Interviewer: What surface does the binder cover on this Streptococcus bacteriocin immunity protein?

Designer: A mostly helical face with adjoining loops, mixing greasy and charged side chains. All structures and outcomes here are computed predictions, not measurements.

Interviewer: The target is: MPKFNKENILVEVYNLILDSETTDIERQELVIFKDEVEKGLDFDNALMKLADHLRLIGLDNVSKHRTMSKKVNEFYMKINSVGQFKKNFGIYFPPMF

The starting 93-residue minibinder is: SLSKYAIKLIKGYKKRAKIIKELYALALPEFQNLDEKEHKKAIKKVKKKLEKLRDEVLDIIKEIENNPDPKYAKDLENARDLAKFLKDSINIL

Here is the predicted structure of the unmutated complex.
């Protein structure tokens, strides 16, 4: 995904992993992503997998009237809005903020 | 170039993003003051939007399946992915 700097995303993920407001389930997914990228797996594929998993966690939180971590939600909205169109349609669209 | 189905599906994915934003807002601390009845009512409103979009995407799938053409193979894959997302989301809510 041409809009995301790998190093900046990894720094953001490290900060979220260490953040006390990140839930255990959210932290688990962030650690999995970090480990995959550090082991040399494809960055774009790993990021889209993280986005999919965070999405399902968010839906479950909404369904159960649970509070979602604000910073993880903001991170999710950033990563979700861009890559889907390139992957699915071969078309780059800027974020829709 | 984009097929007629790709154009419809791009619009569908944009609607999905808007609906998901509405859902995630309900999980923010600002909305945790809702009692359980009002919370379920708010979810139900957003769930109906997901159901409407799911039905639109299922119609696209039926059109492609009724008139199969290899040039729409990626459109069919993308439509099925979107439908799966919508079905899974509806089932969770």
């Amino acid at each position: 995904m041409p809009k995301f700097n790998k190093e900046n995303i990894l720094v953001e993920v490290y900060n979220l992993i260490l953040d006390s407001e990140t839930t255990d389930i959210e932290r688990q997914e962030l650690v999995i992503f970090k480990d995959e990228v550090e082991k040399g797996l494809d960055f774009d594929n790993a990021l889209m997998k993280l986005a999919d998993h965070l999405r399902l966690i968010g839906l479950d939180n909404v369904s159960k009237h649970r509070t979602m971590s604000k910073k993880v939600n903001e991170f999710y909205m950033k990563i979700n809005s861009v890559g889907q169109f390139k992957k699915n349609f071969g078309i780059y669209f800027p974020p829709m903020f | 170039s984009l097929s007629k189905y790709a154009i419809k599906l791009i619009k569908g994915y944009k609607k999905r993003a808007k609906i998901i934003k509405e859902l995630y807002a309900l999980a923010l601390p600002e909305f945790q003051n809702l009692d359980e009845k009002e919370h379920k009512k708010a979810i139900k409103k957003v769930k109906k939007k997901l159901e409407k979009l799911r039905d639109e995407v299922l119609d696209i799938i039926k059109e492609i399946e009724n008139n199969p053409d290899p040039k729409y193979a990626k459109d069919l894959e993308n439509a099925r992915d979107l439908a799966k997302f919508l079905k899974d989301s509806i089932n969770i809510l």

Our reference is always the best design so far. If we swap in Y24W, does the predicted hold change?

Designer: Yes, it is predicted to hold far better and becomes the reference. The start has no reliable placement, whereas W24, on binder helix 1, rests against target R55, G58, M68 and Y76 and hydrogen-bonds to N73. Its broad ring plausibly anchors the binder.

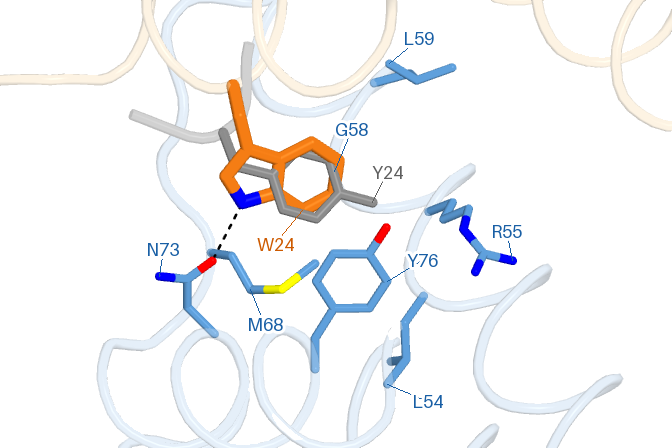
Y24W, with the old side chain gray, the new orange, and target residues including R55, M68, N73 and Y76 blue. In every panel, a dashed line is a polar contact in that particular model; the text goes by what most predictions agree on, which may be fewer bonds.

Interviewer: Should W24I bind worse than the reference?

Designer: Yes, it is predicted to be worse, so W24 stays. Isoleucine keeps target R55, G58 and Y76 and adds M77, but gives up the side-chain contacts with M68 and N73. A smaller, branched group probably fills this site less well.

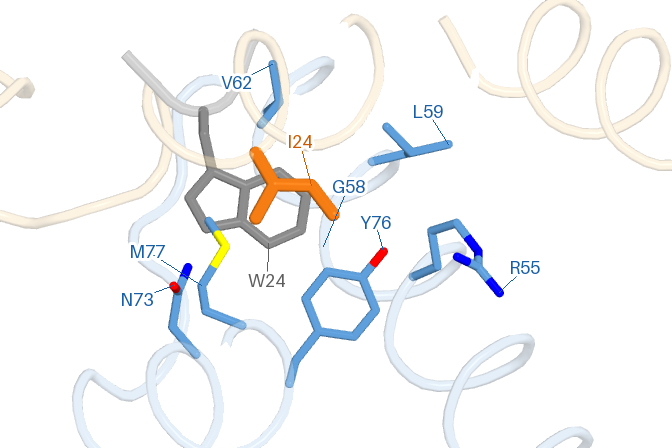
W24I beside target R55, G58, Y76 and M77.

Interviewer: Does I43V with I92V reduce predicted affinity?

Designer: Yes, it does. Binder position 43 shifts from target S63 to V62, while position 92 keeps target L59 and D60 but loses L56. Shorter reach may matter, though the edits act together here.

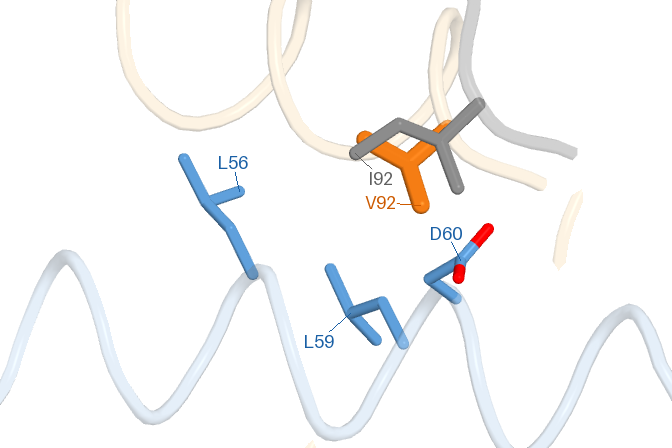
I92V beside target L56, L59 and D60.

Interviewer: Is D35S with L50F predicted to strengthen or weaken binding?

Designer: To weaken it. Neither original binder residue has a lasting target contact. Afterwards, S35 in a loop only grazes target H65, and F50 on helix 2 still makes none. Binder I20 loses target L59, but the contacts leave the cause unclear.

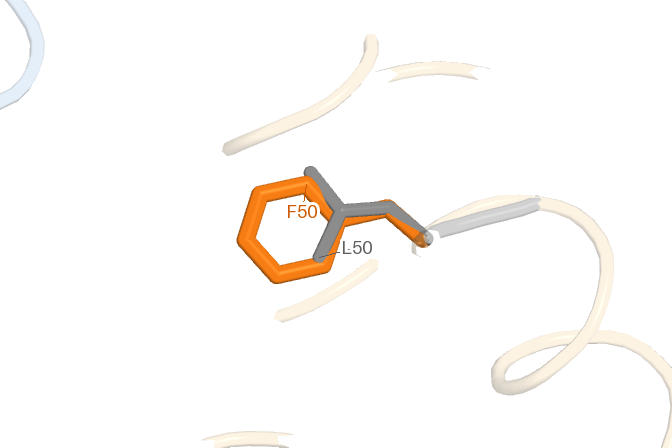
L50F, with the old binder overlaid on the new pose and no target residue near enough to draw.

Interviewer: If we swap in F85Y, does the binder hold on differently?

Designer: Yes, its predicted hold weakens. On binder helix 3, phenylalanine lies against target D52, R55 and L56. Tyrosine keeps only R55, adding a hydrogen bond, and binder helix 1 loses contacts with target F85 and F89. The extra hydroxyl may nudge the binder aside.

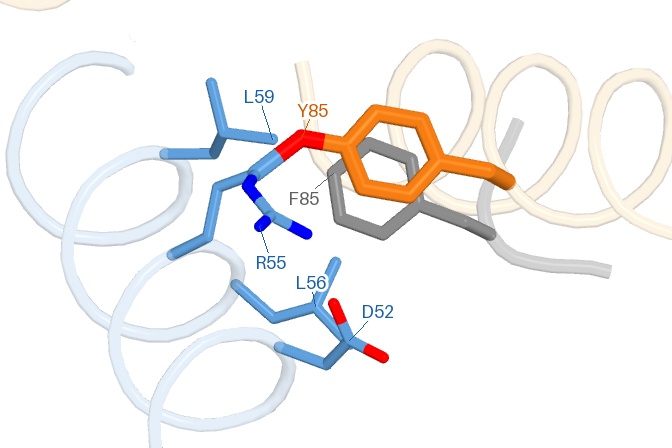
F85Y beside target D52, R55 and L56.

Interviewer: Should we expect I92M to bind worse than the reference?

Designer: Yes, worse. Methionine retains target L56 and L59 but loses D60, and neighboring binder L93 comes off target L59. The flexible chain may fit less snugly than isoleucine.

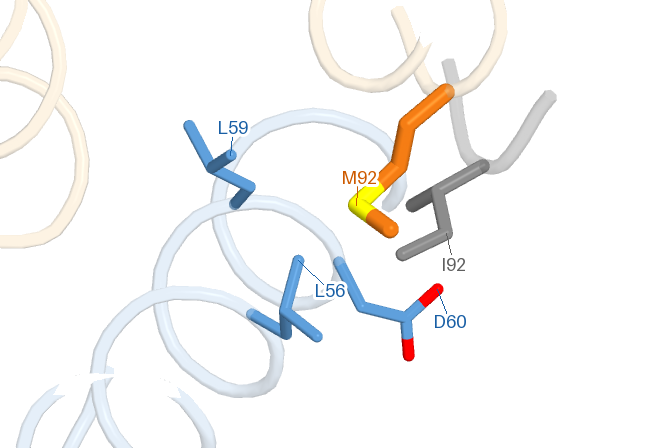
I92M beside target L56, L59 and D60.

Interviewer: Does H39Y with F85M reduce affinity?

Designer: Yes, predicted affinity falls. Binder Y39 preserves the hydrogen bond to target V62's backbone but loses histidine's bond to target H65. Binder M85 merely brushes target R55, leaving D52 and L56. Either edit could be responsible.

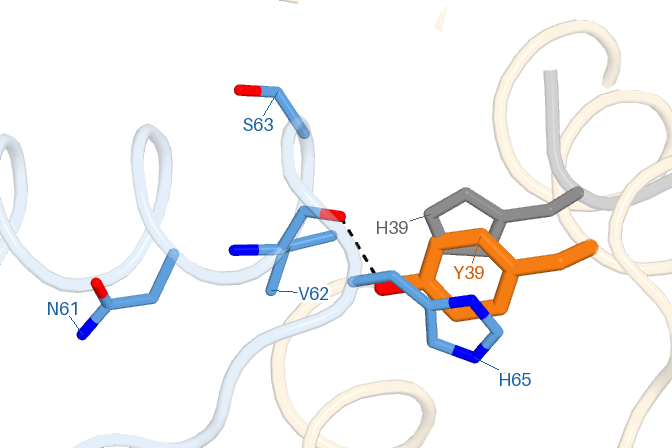
H39Y beside target V62, S63 and H65.

Interviewer: Is L23A predicted to strengthen or weaken binding?

Designer: To strengthen it, so it joins Y24W in the reference. Leucine on binder helix 1 presses against target L59, whereas alanine only skims L59 and V62. Contacts alone don't explain the gain; perhaps less bulk lets the helix settle.

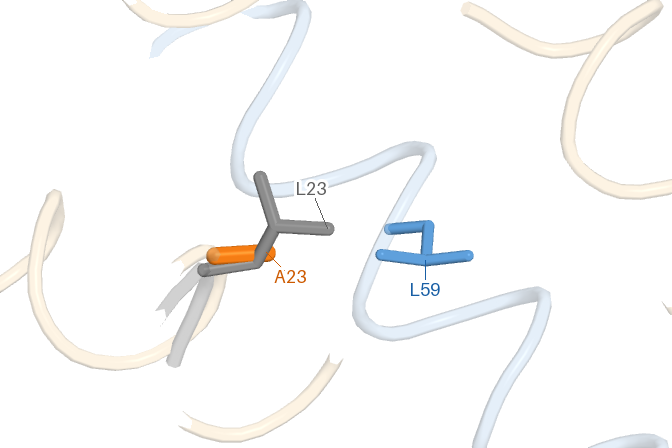
L23A beside target L59.

Interviewer: If we swap in Y13I and I92V, does the hold change?

Designer: Yes, the modelled hold loosens. Binder Y13 spans target Q84, F85 and F89, while isoleucine reaches only F89. Binder V92 again loses target L56. Both edits shrink the contact surface, so neither takes sole blame.

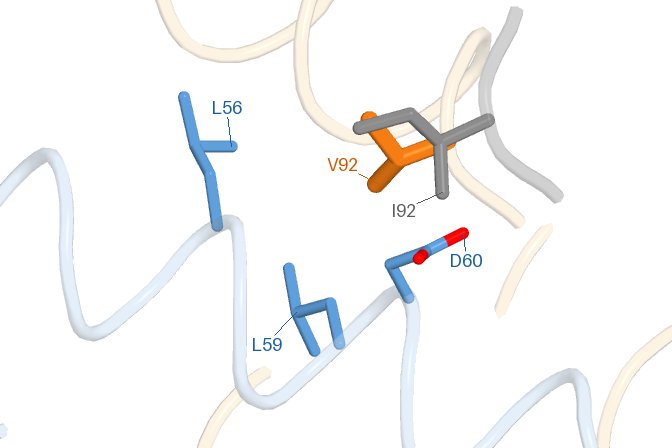
I92V near target L56, L59 and D60.

Interviewer: Should the D88I variant bind worse than the reference?

Designer: Yes, it is predicted to. Both side chains touch target L56, so the more hydrophobic one finds no new partner. Elsewhere, binder L93 gains target S63 and binder A17 loses target M96, which offers no clear explanation.

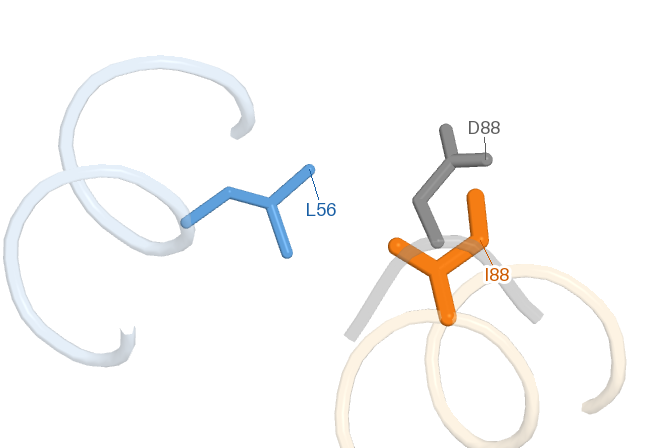
D88I beside target L56.

Interviewer: Does I10L with L93S reduce affinity?

Designer: Yes, predicted affinity drops sharply. Binder position 10 keeps target F85, F89 and F93, while the binder's terminal residue trades packing against target L59 for a glancing touch on S63. Losing that greasy contact is a plausible cause, but neither edit appears alone.

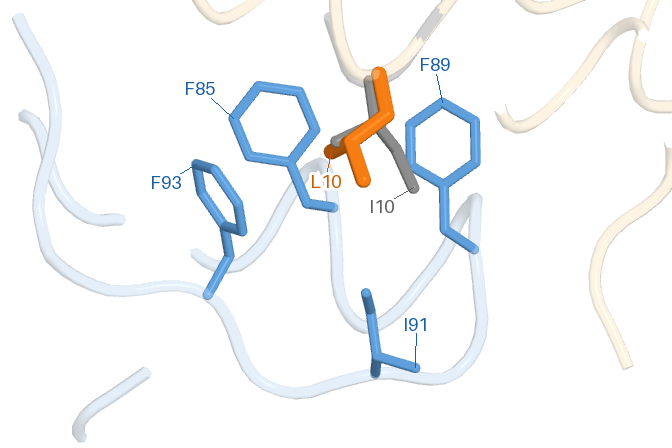
I10L beside target F85, F89 and F93.

Interviewer: Is F85Q predicted to strengthen or weaken binding?

Designer: Neither; predicted binding stays about the same, and the reference stands. Binder Q85 replaces packing against target R55 and L56 with a hydrogen bond to Q84. Binder helix 1 loses some contacts but gains others at target N73, Y76 and M77, so the changes may balance.

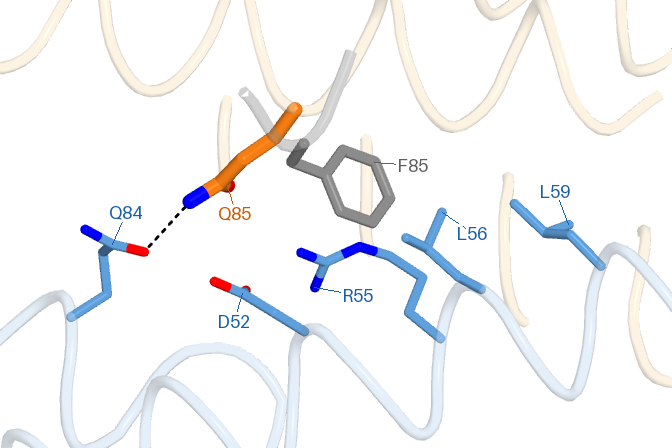
F85Q beside target R55, L56 and Q84.

Interviewer: With I20D and H39V swapped in, does the binder hold differently?

Designer: Yes, it is predicted to hold far worse. Binder position 20 leaves target L59 for a salt bridge with R55, and binder V39 loses the hydrogen bond to target V62's backbone. Burying a charge can cost more than a salt bridge repays, though either edit may contribute.

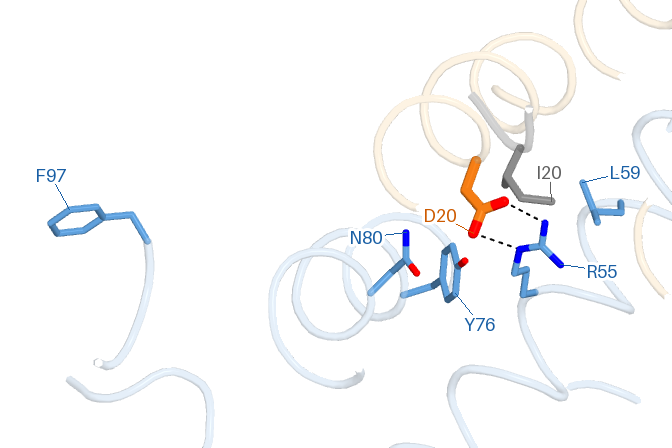
I20D beside target R55, L59 and Y76.

Interviewer: In deciding what to keep, should we expect K21S to bind worse?

Designer: No, it is predicted to roughly match the reference, which stays. Both lysine and serine touch target F97, suggesting that length and charge matter little at this binder position.

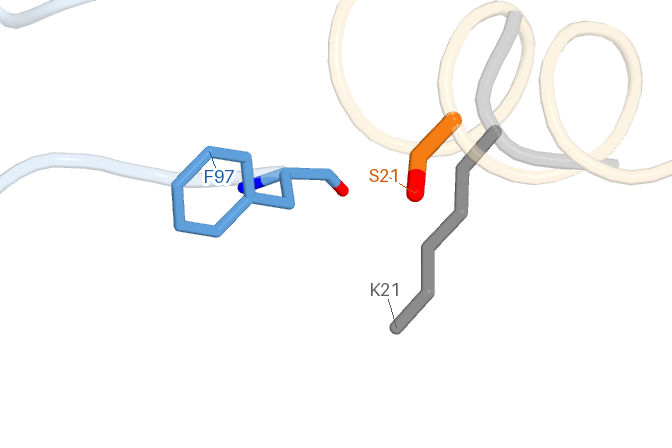
K21S beside target F97.

Interviewer: Does L9V reduce the binder's affinity?

Designer: Yes, computed affinity declines. Valine still meets target F89, as leucine does, but binder K14 loses target F93. Its shorter reach or poorer fit within a helix might be why.

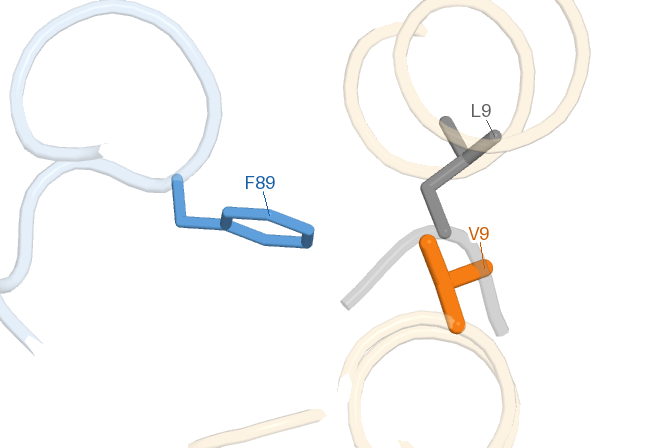
L9V beside target F89.

Interviewer: Is W24F with F85Q predicted to strengthen or weaken binding?

Designer: To strengthen it, and both enter the reference. Binder F24 gives up the hydrogen bond to target N73 but keeps R55, G58, M68 and Y76 and also nestles against L59, N73 and M77. Binder Q85 swaps packing against target R55 and L56 for a hydrogen bond to R55. Since F85Q alone changes little, the gain probably involves the compact phenyl ring, possibly helped by glutamine.

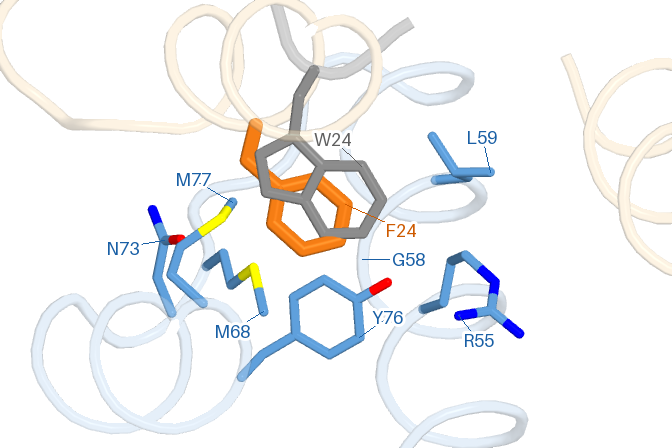
W24F among target R55, G58, L59, M68, N73, Y76 and M77.

Interviewer: If we swap in I43V alone, does the hold change?

Designer: Not really; the predicted hold is similar, and the reference stays. Binder I43 contacts target V62 and S63, while valine scarcely reaches V62. This tolerance hints that I92V drives the loss when the two are paired, although the background differs.

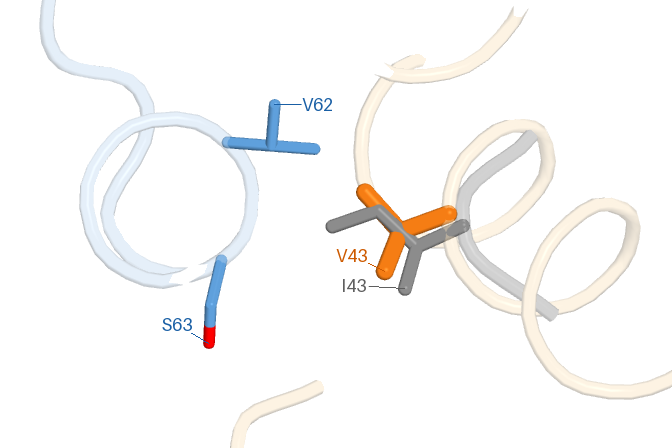
I43V beside target V62 and S63.

Interviewer: Which design comes out best overall?

Designer: The one carrying L23A, Y24F and F85Q relative to the start. It is predicted to bind far better, with a confidently modelled interface. Its sequence is: SLSKYAIKLIKGYKKRAKIIKEAFALALPEFQNLDEKEHKKAIKKVKKKLEKLRDEVLDIIKEIENNPDPKYAKDLENARDLAKQLKDSINIL

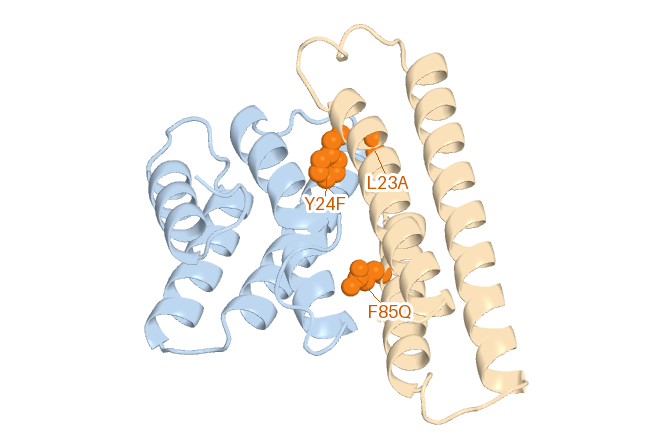
The final complex, with the target pale blue, the binder pale orange and side chains differing from the start as orange spheres.

Interviewer: What does this target want from a binder?

Designer: The predictions favor phenylalanine or tryptophan at binder position 24, against target R55, G58, M68 and Y76, with a small alanine beside it at 23. Aromaticity alone seems insufficient, since tyrosine fares poorly.

Around target L56 and L59, they favor keeping hydrophobic binder I20, I92 and L93. Binder L9, I10 and Y13 suit the region around target F85 and F89, and binder H39 supplies a hydrogen bond to target V62's backbone. Much of that evidence comes from paired edits. Binder position 85 accepts phenylalanine or glutamine, while 21 and 43 tolerate the shorter residues tried.

The predictions disfavor isoleucine at binder 24 or 88, tyrosine at 85, methionine at 92 and valine at 9. Both of the steepest losses include replacing a hydrophobic contact to target L59 with a polar or charged residue, so they also favor keeping that patch covered by nonpolar side chains.